Reshaping a nanobody against ribosomal protein bS6

The surface this nanobody covers on bS6, a small ribosomal subunit protein from Parabacteroides distasonis, combines the side of a beta sheet with several neighboring loops. It is a greasy patch with charged residues around its rim. Every structure here is a model, and every rise, fall or standstill in affinity is computed rather than measured.

Target: MNNYETVFILTPVLSDAQMKEAVEKFTNLLKAQGAEIVNEENWGLRKLAYPIDKKTTGFYQLVEFKADPSVIATLELNFRRDERVIRFLTFRQDKYAAEYAAKRRNLKSSKETVKENN

Starting nanobody: EVQLVESGGGLVQPGGSLRLSCAASGRTLSNADGGWYRQAPGKGRELVAGIGRSGSTLGYADSVKGRFTISRDNAKNTLYLQMNSLRPEDTAVYYCAFFEVSGSITDFDTTFYWGQGTLVTVSS

Folding the sequences together gives this model.
Amino acid sequence: MNNYETVFILTPVLSDAQMKEAVEKFTNLLKAQGAEIVNEENWGLRKLAYPIDKKTTGFYQLVEFKADPSVIATLELNFRRDERVIRFLTFRQDKYAAEYAAKRRNLKSSKETVKENN
Amino acid sequence: EVQLVESGGGLVQPGGSLRLSCAASGRTLSNADGGWYRQAPGKGRELVAGIGRSGSTLGYADSVKGRFTISRDNAKNTLYLQMNSLRPEDTAVYYCAFFEVSGSITDFDTTFYWGQGTLVTVSS
Repeated sequence: MNNYETVFILTPVLSDAQMKEAVEKFTNLLKAQGAEIVNEENWGLRKLAYPIDKKTTGFYQLVEFKADPSVIATLELNFRRDERVIRFLTFRQDKYAAEYAAKRRNLKSSKETVKENN
Repeated sequence: EVQLVESGGGLVQPGGSLRLSCAASGRTLSNADGGWYRQAPGKGRELVAGIGRSGSTLGYADSVKGRFTISRDNAKNTLYLQMNSLRPEDTAVYYCAFFEVSGSITDFDTTFYWGQGTLVTVSS
């Protein structure tokens, strides 16, 4: 099993309840495929620069999980087929990146997420 | 260059109906999600109803379920909101919006296009 991180962005044309339902769909998909969820971060409605100088508005969700590599193909197929998902990026973490992500989680738990509606 | 123009607002008695329209010009927005939002005096802007680019309803605010219907006509580049059984608490400025994603997977951008708003007043 490998360490993975996925960030997916949902259309902002959803209520909070509808956004939560979509997030649960994908975390339940991961669990049903045998993945171990390590962390879930709901960043809410955000407007982030990615890549540099671009603004991307949406509901951002980060999921860190352990899974067999075959799970990634299933996850990304389901992202592509769900019209609520506007973008996603999944990548493998090495041991170093997984340790940094754990440190970041502890620091981030003490801060509020800034919401922007534009 | 993109302009959204709302129409159909006005004064209506409780229990009445209005149909809001939002005509988009300057760009075909058939690949954009559509939404109706509202802002009552002294309150924040809230999502009322959303519709996906394929015409699938994304959902409604709980306060309007069963009374409001969102629809779109991509050939006319137009978004609609049918409002039935109107209540005084529905009084607000109603805004249409389109949300468009452009560019490549690794270098994409998002844009909200907003209308100027149309006032709906529900009062006896």

Residues are numbered sequentially along each chain, not by an antibody scheme. At the start, the binder's CDR3 lays Phe99, Phe108 and Phe112 across target residues including Ile9, Pro12, Val13, Ile86 and Arg87, while CDR2 reaches the target's Glu83. All mutations are in the binder, and each mutant is compared with the parent sequence, the best design up to that point.

1. D33Y+I105V. Asp33 in CDR1 hydrogen-bonds to the target's Thr11 but sits near the like charge of its Glu83, and Ile105 in CDR3 grazes target Arg87. Predicted affinity is higher, and this mutant becomes the parent sequence. Tyr33 packs against the target's Thr11, Val13, Glu83 and Ile86 and hydrogen-bonds to the Glu83 backbone, while Val105 makes only light contact. Trading charge repulsion for a well-seated ring is the likely benefit, though neither mutation is tested alone.

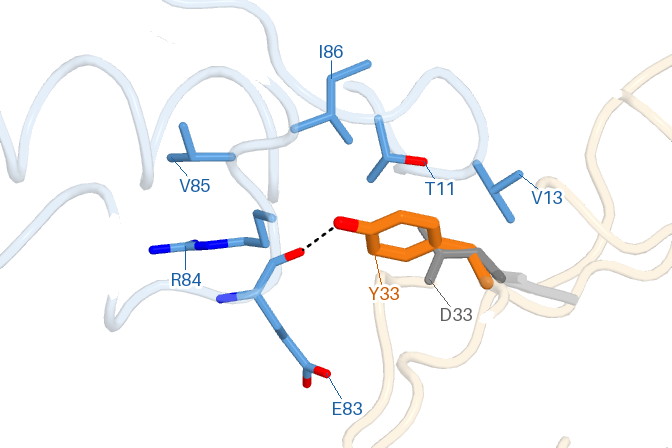
D33Y, with the old side chain in gray, the new one in orange and target residues, including Thr11, Val13, Glu83 and Ile86, in blue. Here and below, any dashes link polar atoms that lie close in one sampled model; the text follows the consensus of the predictions, so the two can differ.

2. Y33M+S56L+G59S+F112L. Besides the new tyrosine, this changes Ser56, which hydrogen-bonds to target Glu83; Gly59, which brushes target Ser15 and Gln18; and Phe112, which rests on target Pro12 and Val13. Predicted affinity is far lower, and the parent stays. The model finds no reliable placement for the binder. Losing two aromatic rings may be too much, but the four mutations cannot be separated.

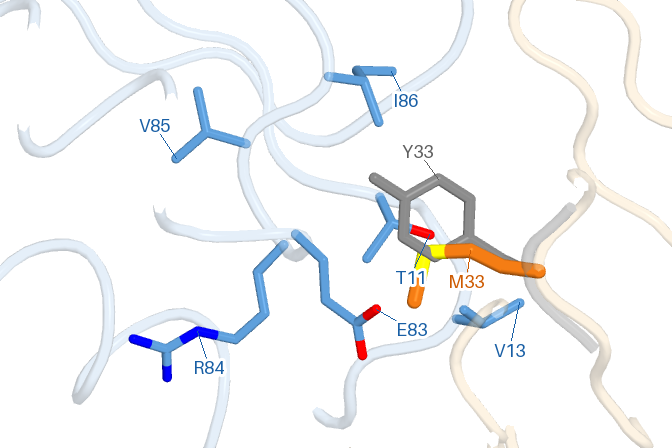
Y33M near the target's Thr11, Val13, Glu83 and Ile86.

3. Y33W+G50R+L58I+F108Y. Tyr33 is joined here by Gly50, just touching target Val13; Leu58, which packs on target Leu14 and Arg84 and pairs backbones with Ser15; and Phe108, lying against target Thr56 and Arg87. The mutant is dropped, with much lower predicted affinity and no trustworthy binding geometry. One suspect is the long, charged arginine replacing a glycine beside a hydrophobic target residue.

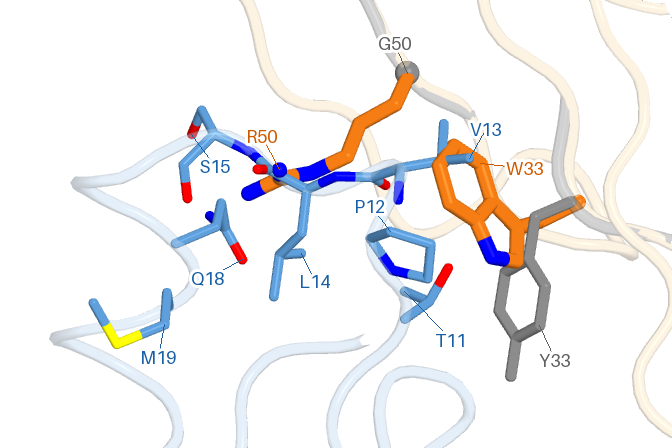
Y33W and G50R, laid onto the earlier design's pose, near the target's Thr11, Val13 and Leu14.

4. L58V+T106W. Leu58 in CDR2 has the contacts just described, and Thr106 in CDR3 skims target Arg87. Predicted affinity comes out lower, so the parent is kept. Trp106 reaches the target's Leu89, but Val58 makes no lasting contact. The new packing may not make up for what is lost around CDR2.

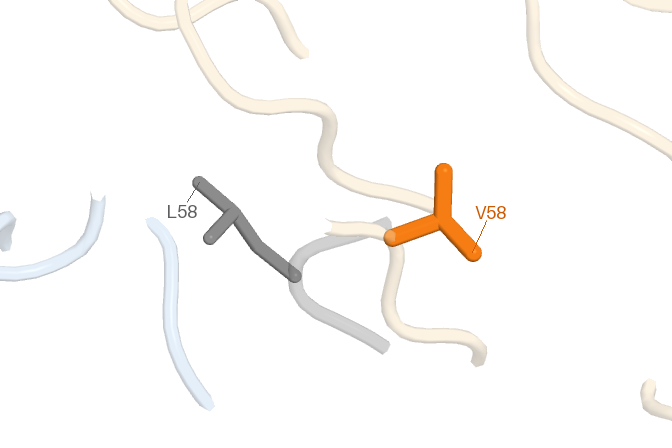
L58V, with the old binder laid onto the new pose and no target residue close enough to draw.

5. D109T. Asp109 in CDR3 packs against the target's Lys54. This single mutation gives higher predicted affinity and is carried forward. Thr109 only brushes target Lys54 and Lys55. An acid would seem the natural partner for two lysines, and the contacts do not explain the gain.

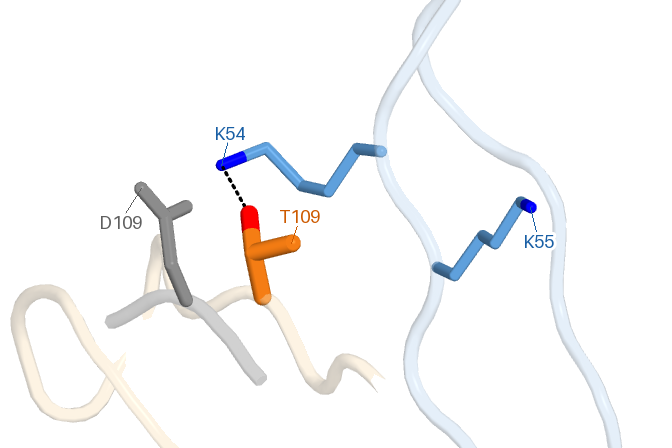
D109T beside the target's Lys54 and Lys55.

6. L58W+F112N. Leu58 touches the target's Leu14 and the backbone of its Ser15, while Phe112 covers its Pro12 and Val13. Predicted affinity is far lower, leaving the parent in place. Trp58 packs widely, on target Thr11, Leu14, Glu83 and Arg84, but Asn112 leaves the hydrophobic patch, and the binder's Tyr33 loses its hold on target Val13. Uncovering that patch plausibly costs more than the tryptophan adds.

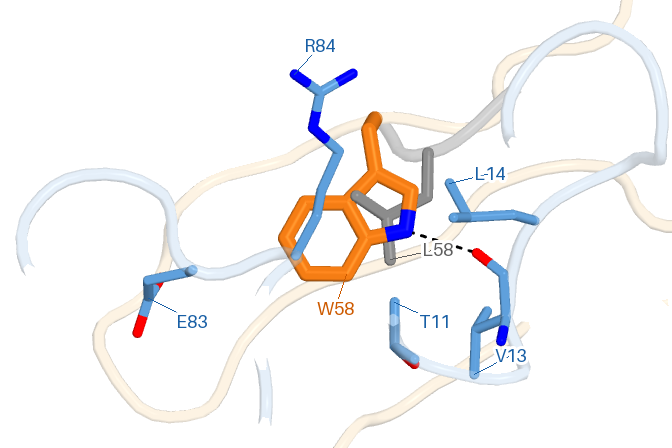
L58W among the target's Thr11, Val13, Leu14, Glu83 and Arg84.

7. V101F+T106L+T109Q+T110G. All four lie in CDR3. Val101 packs on target Ile86, Thr106 has no stable contact, and Thr109 grazes the two lysines. Thr110 packs on target Thr56 and hydrogen-bonds to the backbones of its Lys55 and Thr57. With higher predicted affinity, this mutant is the new parent sequence. Phe101 spans the target's Ile86 and Arg87, and the binder's Val105 gains packing on target Val7 and Phe88. Leu106, Gln109 and Gly110 touch little or nothing, and Leu58 loosens its grip. Better coverage of the sheet may outweigh the lost hydrogen bonds, though no one mutation can be credited.

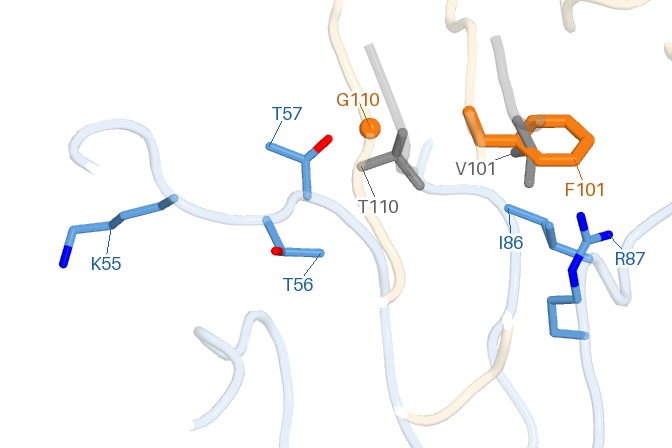
T110G and V101F with the target's Lys55, Thr56, Thr57, Ile86 and Arg87.

8. S104R+D107N. In CDR3, Ser104 barely reaches target Arg87, and Asp107 has no consistent partner. Predicted affinity is essentially unchanged, and neither mutation is kept. Arg104 and Asn107 stay just as uninvolved, suggesting that both lie outside the working interface.

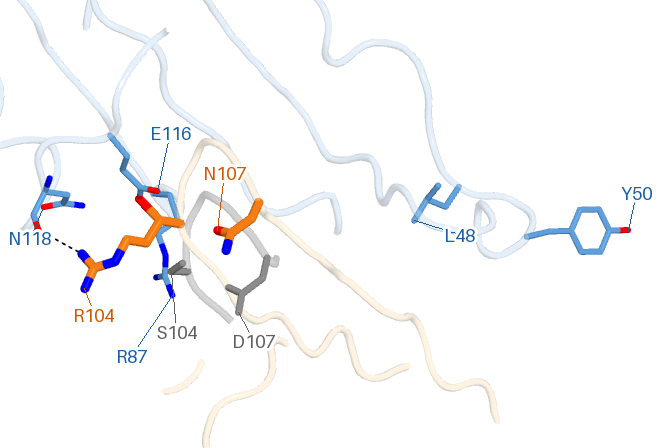
S104R and D107N, with target residues including Leu48, Tyr50 and Arg87.

9. Y33H+S54Y+L58Y+F99M. Tyr33 bridges the target's Thr11, Val13, Glu83 and Ile86, and Ser54 hydrogen-bonds to that glutamate. Leu58 now makes only glancing contacts, while Phe99 packs on target Pro12 and Ile86. Predicted affinity is lower, and the parent stands. Tyr54 and Tyr58 add packing, but His33 retains only target Glu83 and Met99 only target Pro12. Both let go of the target's Ile86, which may matter more than the gains in CDR2.

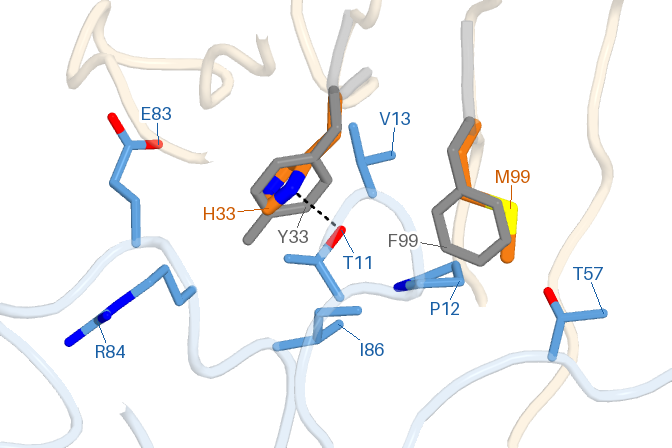
Y33H and F99M around the target's Pro12, Val13, Glu83 and Ile86.

10. S54T+F108E+Q109D+F112D. Ser54 bonds to target Glu83, and Gln109 skims target Thr56. Phe108 sits on the target's Ile9, Ile86 and Arg87, and Phe112 on its Pro12 and Val13. The result is a much lower predicted affinity, and the mutant is set aside. The binder shifts, with Asp112 forming a salt bridge to target Lys47, Asp109 bonding to the backbone of target Lys55, and Glu108 hardly engaged. These polar contacts appear to be poor substitutes for two rings on a hydrophobic surface.

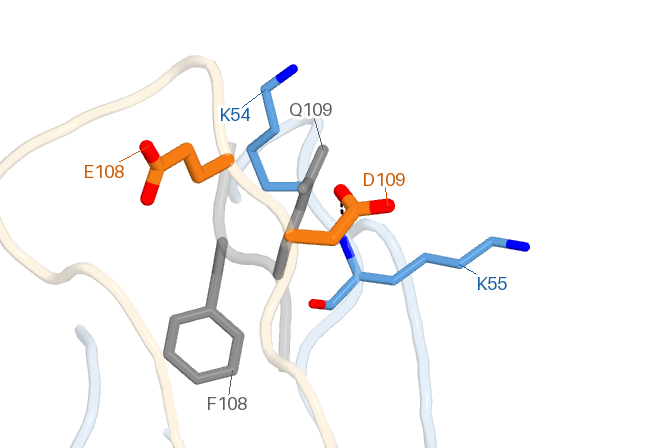
F108E and Q109D near the target's Lys54 and Lys55, with the old binder laid onto the new pose.

11. R53L+S104R. Arg53 in CDR2 hydrogen-bonds through its backbone to target Glu83, and Ser104 lightly touches target Arg87. Predicted affinity holds about level, so the parent remains. Leu53 keeps the bond, which needs no particular side chain, and Arg104 is again peripheral.

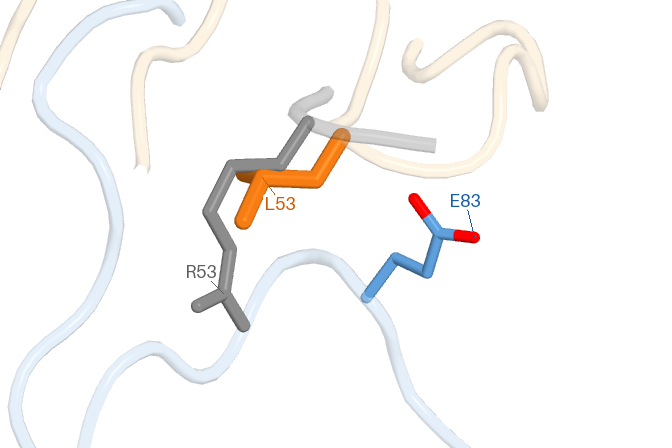
R53L next to the target's Glu83.

12. R53L. Arg53, with its backbone bond to target Glu83, is now changed alone. There is no appreciable change in predicted affinity, and the arginine stays. The bond survives, although the binder's Tyr33 loses its packing on that glutamate. The positive charge at 53 seems to contribute little.

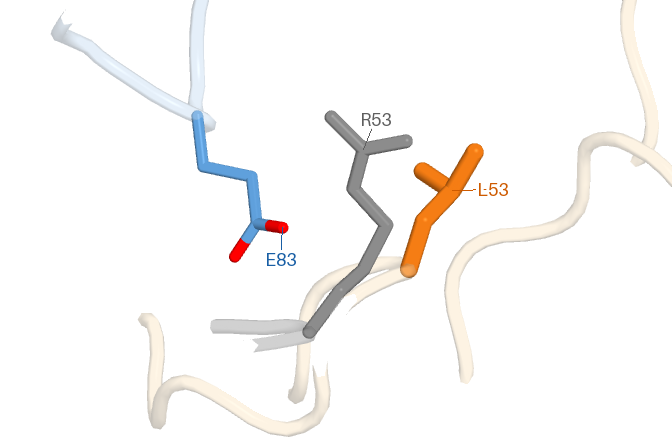
R53L as a single mutation, beside the target's Glu83.

13. S104R. Ser104, at the edge of target Arg87, is also changed alone. Predicted affinity is about the same, and the mutation is not adopted. Arg104 makes only a slight contact, probably leaving it free to keep its charge away from the target's arginine.

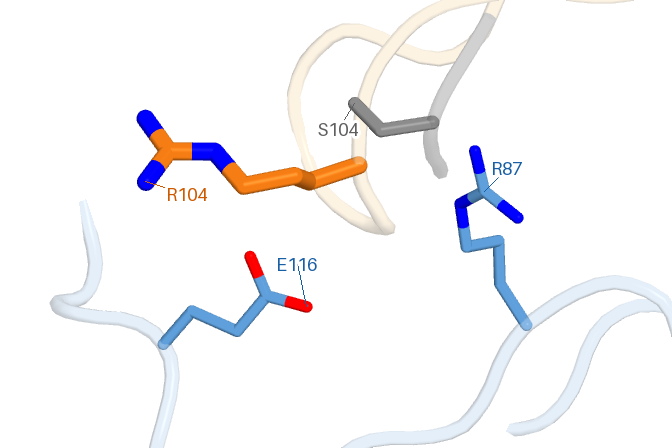
S104R with the target's Arg87 and Glu116.

14. G59Y. Gly59 in CDR2 just touches the target's Gln18. The predicted affinity is lower, so glycine is retained. Tyr59 packs on target Ser15 and Gln18, and the backbone hydrogen bond to Gln18 passes from the binder's Tyr60 to its Leu58. The ring may nudge this segment out of position, but the contacts alone do not account for the drop.

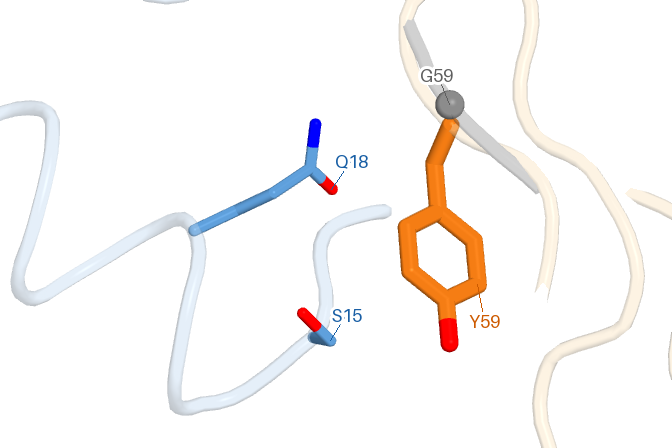
G59Y by the target's Ser15 and Gln18, with the old binder laid onto the new pose.

15. Y33F+G50D+D107N+F108L. Tyr33 both packs on target Glu83 and bonds to its backbone, Gly50 grazes target Val13, Asp107 is unengaged, and Phe108 covers target Ile9, Ile86 and Arg87. Predicted affinity is far lower, and the parent is unchanged. No convincing complex emerges. As in mutant 3, a charge at position 50 is suspect, though the missing hydroxyl at 33 and the lost ring at 108 could also contribute.

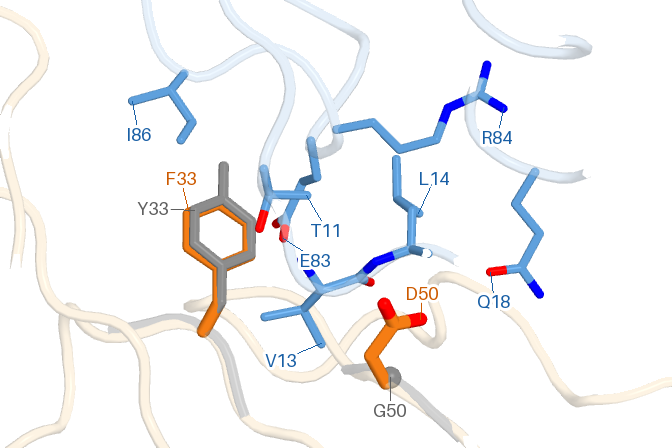
Y33F and G50D, laid onto the earlier design's pose, near the target's Val13, Leu14, Glu83 and Ile86.

16. D107N. Asp107 has no stable contact with the target. Predicted affinity barely moves, and the parent is kept. Asn107 finds no partner either, which suggests that the other three mutations lie behind the drop in mutant 15.

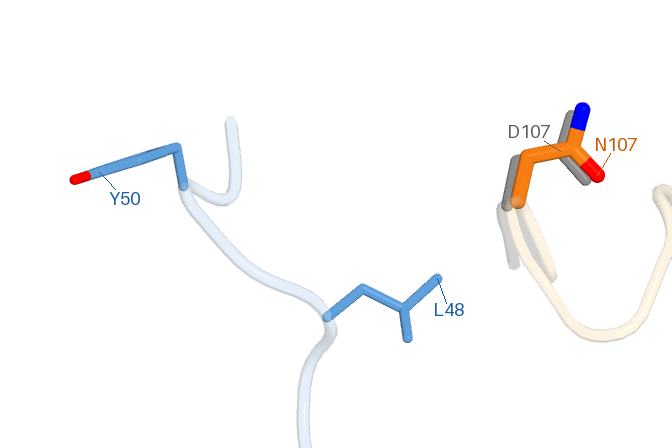
D107N with the target's Leu48 and Tyr50.

The best design is mutant 7, which differs from the start by D33Y+V101F+I105V+T106L+D109Q+T110G. Its predicted affinity is far higher than the starting nanobody's, and its modelled interface is moderately confident.

Final nanobody: EVQLVESGGGLVQPGGSLRLSCAASGRTLSNAYGGWYRQAPGKGRELVAGIGRSGSTLGYADSVKGRFTISRDNAKNTLYLQMNSLRPEDTAVYYCAFFEFSGSVLDFQGTFYWGQGTLVTVSS

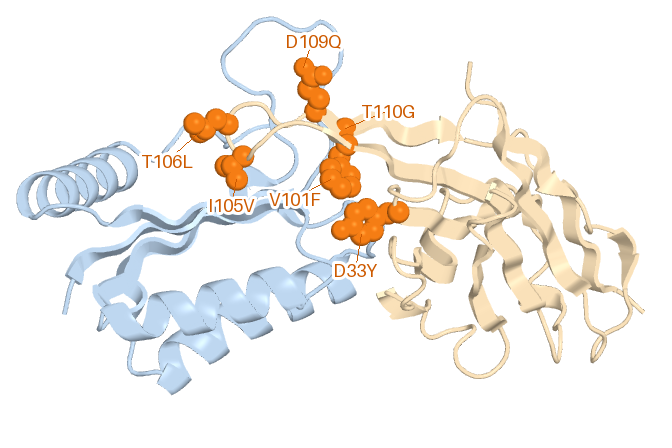
The final complex, with the target in pale blue, the binder in pale orange and side chains that differ from the start as orange spheres.

For this target, the predictions favor aromatic coverage of Pro12, Val13, Ile86 and the stem of Arg87. The binder supplies it with phenylalanines at 99, 101, 108 and 112 and a tyrosine at 33, which also bonds to the backbone of target Glu83. Hydrophobic Leu47 and Val105 extend the coverage to the target's Leu14 and to its Val7, Phe88 and Leu89, respectively. At the rim, binder Ser54 hydrogen-bonds to target Glu83, and the backbones of binder residues 53, 60 and 103 bond to target Glu83, Gln18 and Arg87, in that order. Binder positions 53, 104 and 107 tolerate the substitutions tried.

The predictions disfavor tyrosine at binder position 59 and prefer threonine to aspartate at 109, where the final design carries a similarly uncharged glutamine. They also argue against a charge at 50 and against polar or acidic replacements for Phe108 and Phe112, although that evidence comes only from mutants with several changes at once.